Designing a minibinder for a 4-oxalocrotonate tautomerase family protein

The target is a 4-oxalocrotonate tautomerase family protein from the Rhizobium/Agrobacterium group.

Target sequence: MPHVILKMAAGKSKAEKQMLAQALADAVTSTLNCDEKLVSVAIEDIEVSDWKDKVFIPDILDKPELIWKQPGYDPLS

Starting binder: DQEEKVEEIREIIEEIAQSKEEGNLEDIVEAIKEVIKEAGEELDEEEKVELIELAIEALLKLFGDPRYIHFTINLD

This is the structural model for those sequences.
């Protein structure tokens, strides 16, 4: 089941995040031609002051862009 | 080569996003969805994953500062 995780700077309104989440889900649904009920989108607000420690270092510097081009990891442990 | 087709789709999506900056996000989303719908029928699975990445990037650039946006897709 497709799941999109978005981390972004805090400050966007609920309405803006809802529109973004729907747009992201629509893009996935249209591309995979799957049931929209299978797609979920999570949006996590990150304070800009925390960005380096919570996102940039662990998710960007330590994990090149290839991390999601290798879907197959199973988080069930 | 089908990789050139994905690149052409990228350019179309980016042009759509640039031509309708801010203020009209709904129209941009609808235009991008239509391109994806037409293109996705011709792409294989690897190309579809790349197209999803492109679409998400284009949508996210419209939303704010790309330096503070990061996403991951899990297709399990």
């Amino acid at each position: 089941m497709p799941h999109v995780i978005l981390k972004m700077a805090a400050g966007k309104s609920k309405a803006e995040k809802q529109m973004l989440a729907q747009a992201l889900a629509d893009a996935v649904t249209s591309t995979l031609n799957c049931d929209e009920k299978l797609v979920s989108v999570a949006i996590e607000d990150i304070e800009v002051s925390d960005w380096k420690d919570k996102v940039f270092i662990p998710d960007i510097l330590d994990k090149p862009e290839l991390i999601w081009k290798q879907p197959g990891y199973d988080p069930l442990s | 080569d089908q990789e050139e087709k994905v690149e052409e789709i990228r350019e179309i999506i980016e042009e759509i996003a640039q031509s309708k900056e801010e203020g009209n996000l709904e129209d941009i989303v609808e235009a991008i969805k239509e391109v994806i719908k037409e293109a996705g029928e011709e792409l294989d699975e690897e190309e579809k994953v790349e197209l999803i990445e492109l679409a998400i990037e284009a949508l996210l650039k419209l939303f704010g500062d790309p330096r503070y946006i990061h996403f991951t897709i899990n297709l399990d």

All structures and binding effects described here are model predictions, not experimental findings.

1. What does E53M+F63V+F71R+I73W do to the starting binder, the first template? Prediction: It greatly impairs binding, and the template stays. No reliable complex emerges. In the template, binder Glu53 hydrogen-bonds to target Trp68, Phe63 rests against target Glu16 and Leu20, and Phe71 lies on target Leu6 and Trp68. Shrinking one aromatic side chain and replacing the other with a charge may cost hydrophobic packing, but no substitution is isolated.

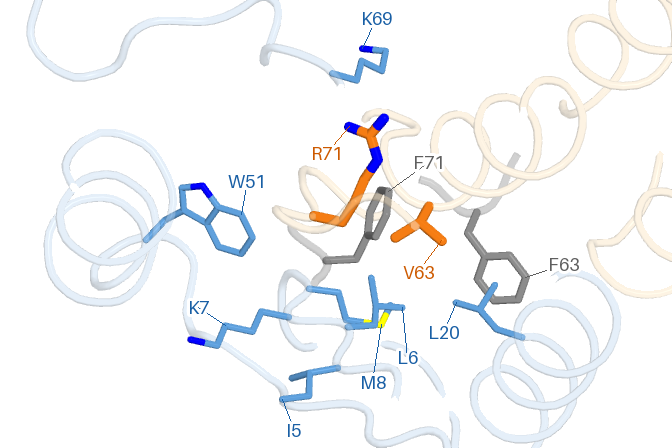
F63V and F71R near target Leu6 and Leu20, with old side chains gray, new ones orange and target residues blue. Here and below, any dashes link polar atoms that lie close in one sampled model; the discussion ignores those that don't recur across predictions.

2. How does K20A+V29L+L59I+G64V fare? Prediction: This is a better binder and becomes the template. On the binder's second helix, Leu29 reaches target Met19 as well as Ala23. Loop residue Val64 meets target Met8, while Ile59 keeps the contacts with target Ala23 and Leu24. Ala20 makes no lasting contact. Added hydrophobic coverage plausibly explains the gain.

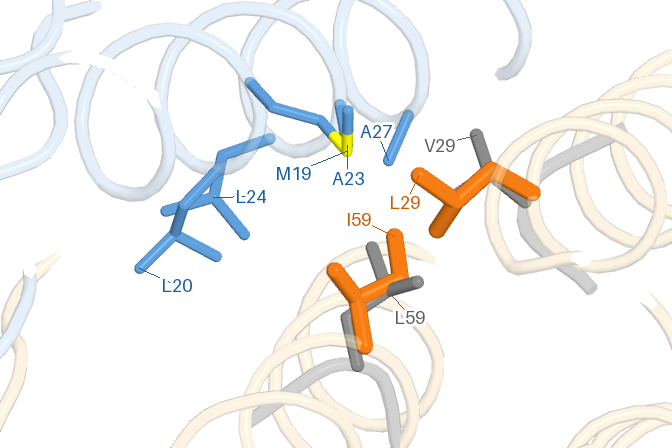
L59I and V29L beside target Met19, Ala23 and Leu24.

3. What follows from R10Q+L29Q+F71Y? Prediction: The design is less likely to bind, so the template stands. Binder Gln29 keeps target Ala23 but loses Met19, suggesting that a polar amide suits this patch less than leucine. Tyr71 still lies on target Leu6, and position 10 stays off the interface.

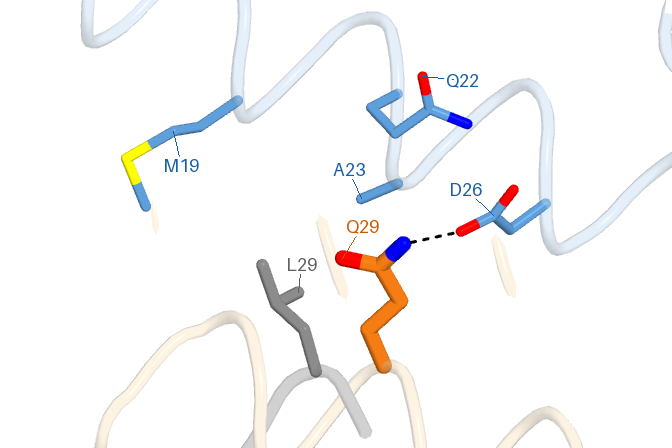
L29Q near target Met19 and Ala23.

4. What is the effect of K33R+F71N? Prediction: Binding is severely impaired, and both substitutions are dropped. The model cannot place the binder reliably. Arginine preserves the charge that binder Lys33 presents to target Asp26, whereas asparagine removes the nonpolar ring covering target Leu6. That makes F71N the likelier cause.

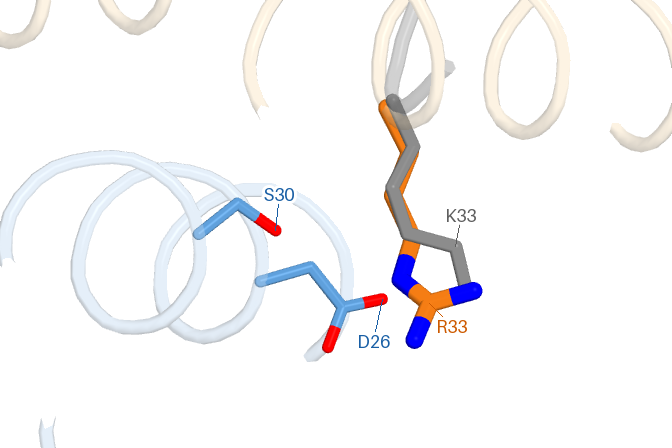
K33R near target Asp26 and Ser30.

5. Does K33Q+I56L change anything? Prediction: Binding is about the same, and the template is kept. Binder Gln33 stays against target Asp26 and adds hydrogen bonds to target Ser30 and the Ala23 backbone, with no net benefit. Leu56, in the third helix, covers target Val4 and Leu24 as isoleucine does.

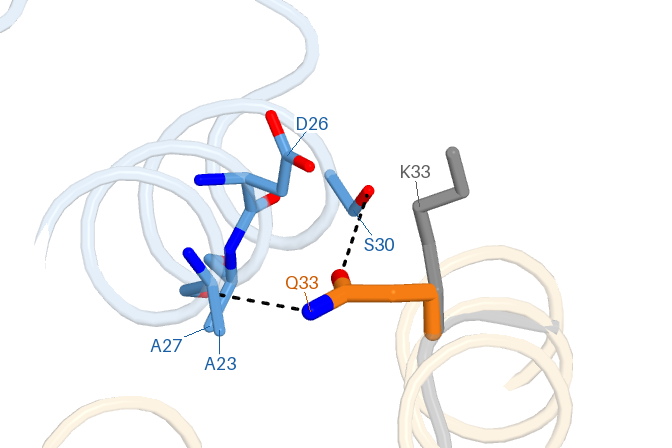
K33Q among target Ala23, Asp26 and Ser30.

6. What happens with I52L+L60A? Prediction: Binding improves, making this the new template. In the binder's third helix, Leu52 trades target Leu32 for Ala27 while keeping Val28 and Thr31. Ala60 gives up leucine's packing on target Leu6, Leu20 and Leu24. The smaller residue may let the helix settle more comfortably, but the contacts alone do not explain the gain.

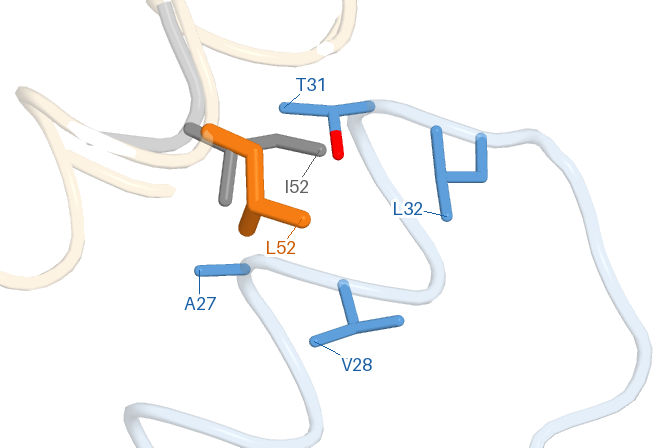
I52L beside target Ala27, Val28, Thr31 and Leu32.

7. How does K37R+D65P+N74H compare? Prediction: It is about as likely to bind as the template, which remains. On the binder's strand, His74 keeps the backbone hydrogen bond to target His3 and adds packing against His3 and Ile5. Arg37 only grazes target Ser30, where lysine makes firmer contact, and Pro65 has no steady partner.

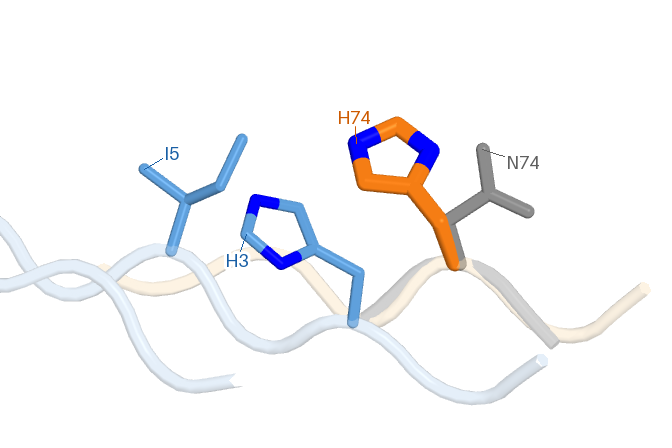
N74H beside target His3 and Ile5.

8. What does E26R+K33R+Y68F+F71Y bring? Prediction: Binding hardly changes, and nothing is carried forward. Binder Arg26 leans more fully on target Met19, and Arg33 preserves the salt bridge to target Asp26. Phe68 matches tyrosine's contacts with target Ala9, Val48 and Trp51, so the hydroxyl seems dispensable. Tyr71 stays on target Leu6. The tolerance of K33R and F71Y here points to F71N in design 4 and L29Q in design 3 as the likelier liabilities.

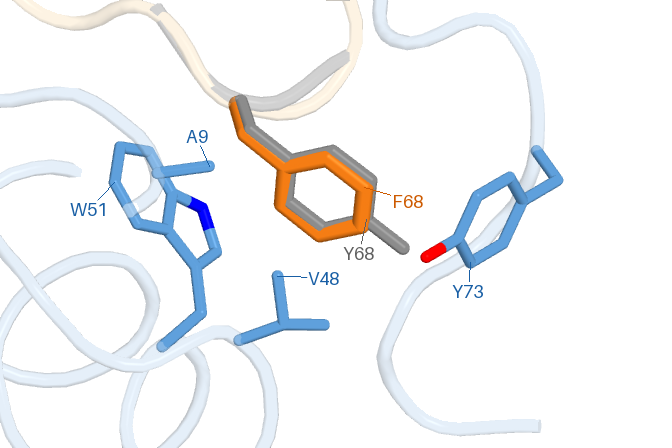
Y68F near target Ala9, Val48 and Trp51.

9. What comes of I69F+H70V in the binder's strand? Prediction: The design is a comparable binder, leaving the template in place. Phe69 settles against target Leu6, Met8 and Pro71, going beyond isoleucine's glancing contacts. Val70 retains the backbone bond to target Lys7 but exchanges target Trp51 and Asp59 for Trp68 and Gln70. Gains and losses may cancel.

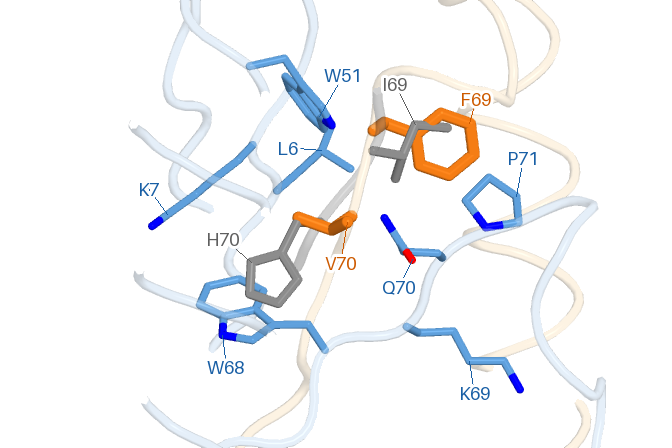
H70V and I69F near target Leu6, Lys7, Trp51 and Pro71.

10. Where does I56L+R67K+F71I+D76N lead? Prediction: Binding is essentially unchanged, so the template holds. Binder Leu56 still covers target Val4 and Leu24, Lys67 remains marginal beside target Trp51, and Asn76 keeps the backbone bond to target Met1. Ile71 packs against target Leu6, suggesting that an aromatic ring is not essential there.

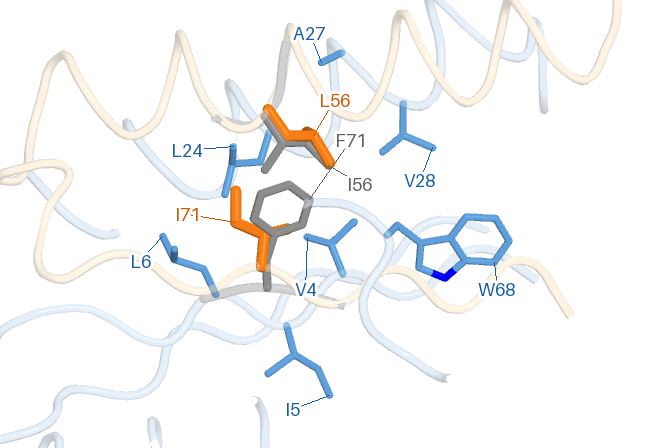
I56L and F71I near target Val4, Leu6 and Leu24.

11. How does L29F+E57I+Y68L+F71W perform? Prediction: It is a poorer binder and is set aside. Binder Leu68 holds target Ala9 but loses Val48 and Trp51, probably for lack of a broad aromatic face. Phe29 and Trp71 keep their predecessors' partners, and Ile57 makes no steady contact. Binder Ile56 also loses target Val4, so position 68 may not be the only problem.

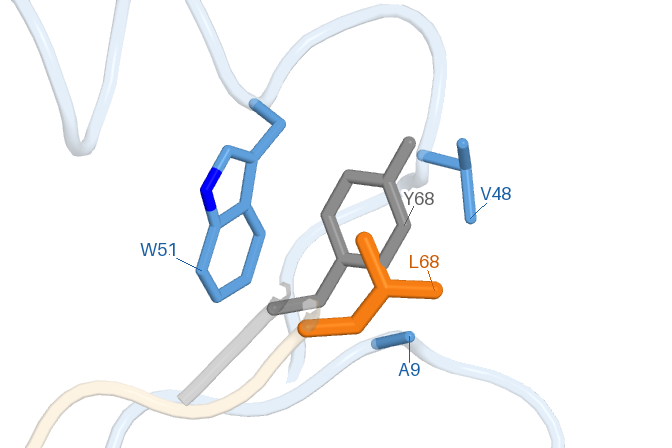
Y68L near target Ala9, Val48 and Trp51.

12. What results from L52F+Y68W+N74H+L75M? Prediction: Binding is impaired, and the template is retained. Binder Trp68 keeps tyrosine's contacts, His74 adds packing on target His3, and Met75 reaches target Leu32. However, Phe52 swaps target Ala27 for Leu32, Ile36 loses target Ala27 and Thr31, and Ile56 loses target Val4. The bulkier side chains may disturb the fit of the helices.

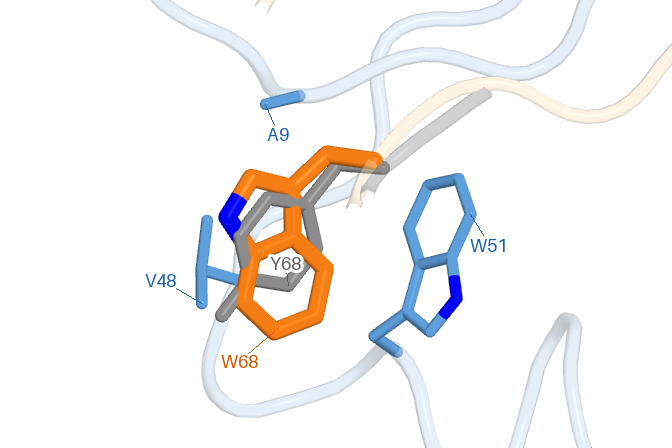
Y68W beside target Ala9, Val48 and Trp51.

13. What does R67Y+I69T+F71L+N74L do? Prediction: This design is far less likely to bind and is not adopted. Binder Tyr67 gains target Tyr73, Leu71 stays on target Leu6, and Leu74 packs against target His3, although Ile56 loses target Val4. Thr69, like isoleucine, only brushes the target. These contacts do not explain so large a drop, though a polar residue at 69 might weaken the binder's own packing.

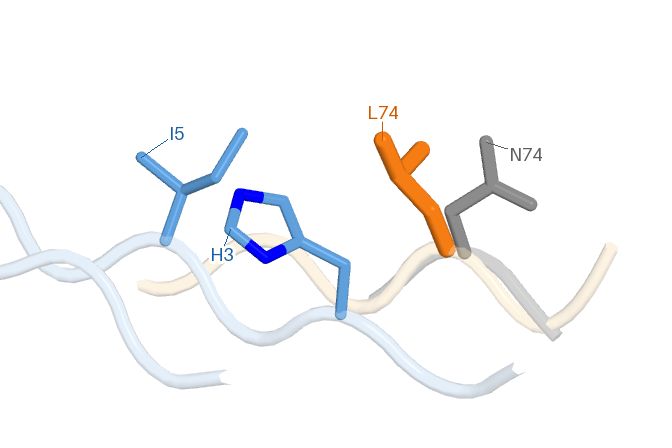
N74L beside target His3 and Ile5.

14. What is the outcome of I36T+K37R+N74H? Prediction: The design is more likely to bind and takes over as the template. In the binder's second helix, Thr36 gives up target Ala27, keeps Thr31 and turns its contact with Ser30 into a hydrogen bond. Arg37 and His74 behave as in design 7, which shows no gain. That points to the hydroxyl of Thr36, although D65P could have masked a benefit in that design.

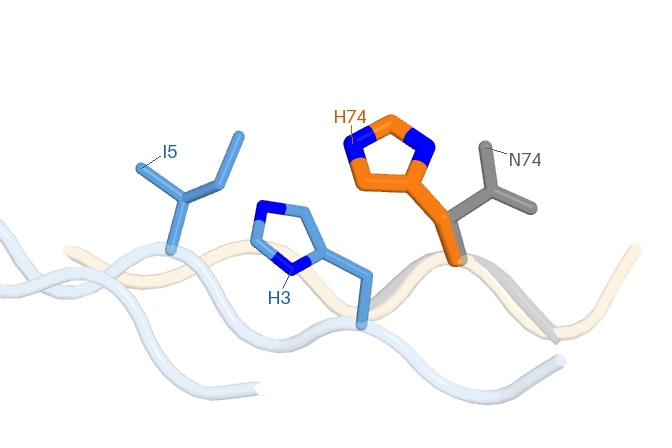
N74H against target His3 and Ile5.

15. How does A55E+I69R turn out? Prediction: It is a much poorer binder, and the template stays. Binder Glu55 gains packing on target Ala27 and a hydrogen bond to Thr31, while Arg69 only skims the target. Binder Thr36 loses its bond to target Ser30, and His70 loses target Trp51. Charges in these largely nonpolar surroundings may cost more than the new bond repays.

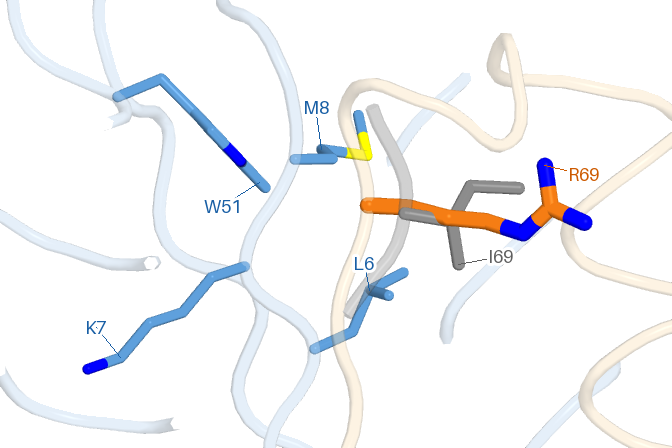
I69R near target Leu6, Lys7, Met8 and Trp51.

16. What happens with K33A+R67F+F71N? Prediction: Binding is greatly impaired, so the template is unchanged. Binder Ala33 loses the salt bridge to target Asp26, though its backbone bonds to target Ser30, and Phe67 gains target Tyr73. Asn71 has only faint contact with target Leu6. Since glutamine is tolerated at 33 and F71N also appears in design 4, lost hydrophobic cover at 71 is the leading suspect.

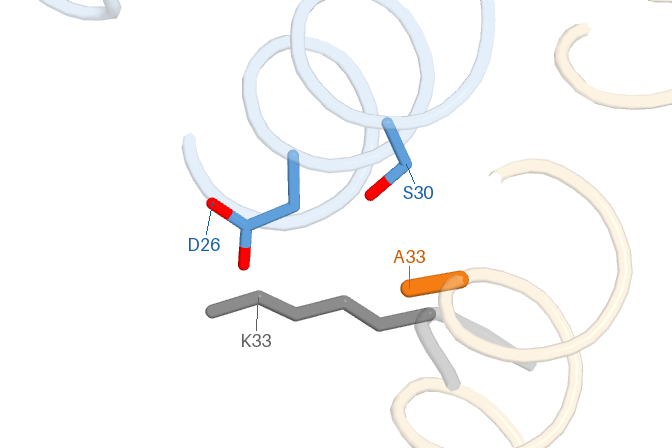
K33A near target Asp26 and Ser30.

Design 14 is the best overall, a far better predicted binder than the start, with a confidently modelled interface. It carries K20A+V29L+I36T+K37R+I52L+L59I+L60A+G64V+N74H.

Final binder: DQEEKVEEIREIIEEIAQSAEEGNLEDILEAIKEVTREAGEELDEEEKVELLELAIEAIAKLFVDPRYIHFTIHLD

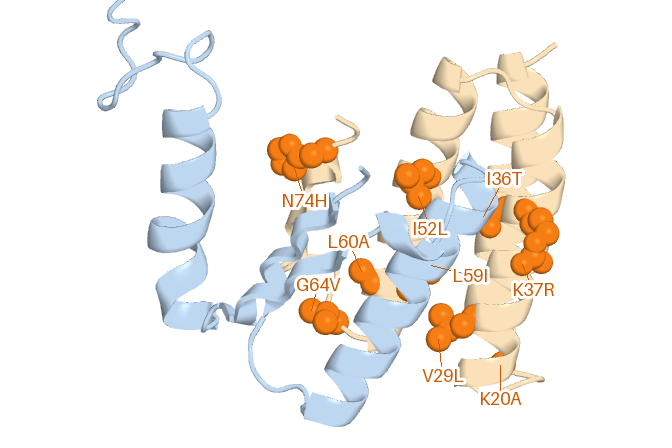
The final complex, with the target pale blue, the binder pale orange and side chains that differ from the start as orange spheres.

The predictions favor a binder that pairs with the target's first strand, with backbone hydrogen bonds from binder positions 68, 70, 72, 74 and 76 to target Ala9, Lys7, Ile5, His3 and Met1. Position 68 appears to want an aromatic ring against target Val48 and Trp51. Position 71 suits phenylalanine over target Leu6, with tyrosine or isoleucine tolerated.

Along the target's helix from Met19 to Leu32, the predictions favor the binder's nonpolar Leu25, Leu29, Leu52, Ile56, Ile59 and Phe63, with Val64 nearby and room for a small Ala60. At the polar edge, binder Thr36 suits target Ser30, and lysine, arginine or glutamine at 33 suits target Asp26. They argue against asparagine or arginine at 71, polar residues at 29 and 69, a charge at 55 and extra bulk at 52, though each was tried only alongside other substitutions.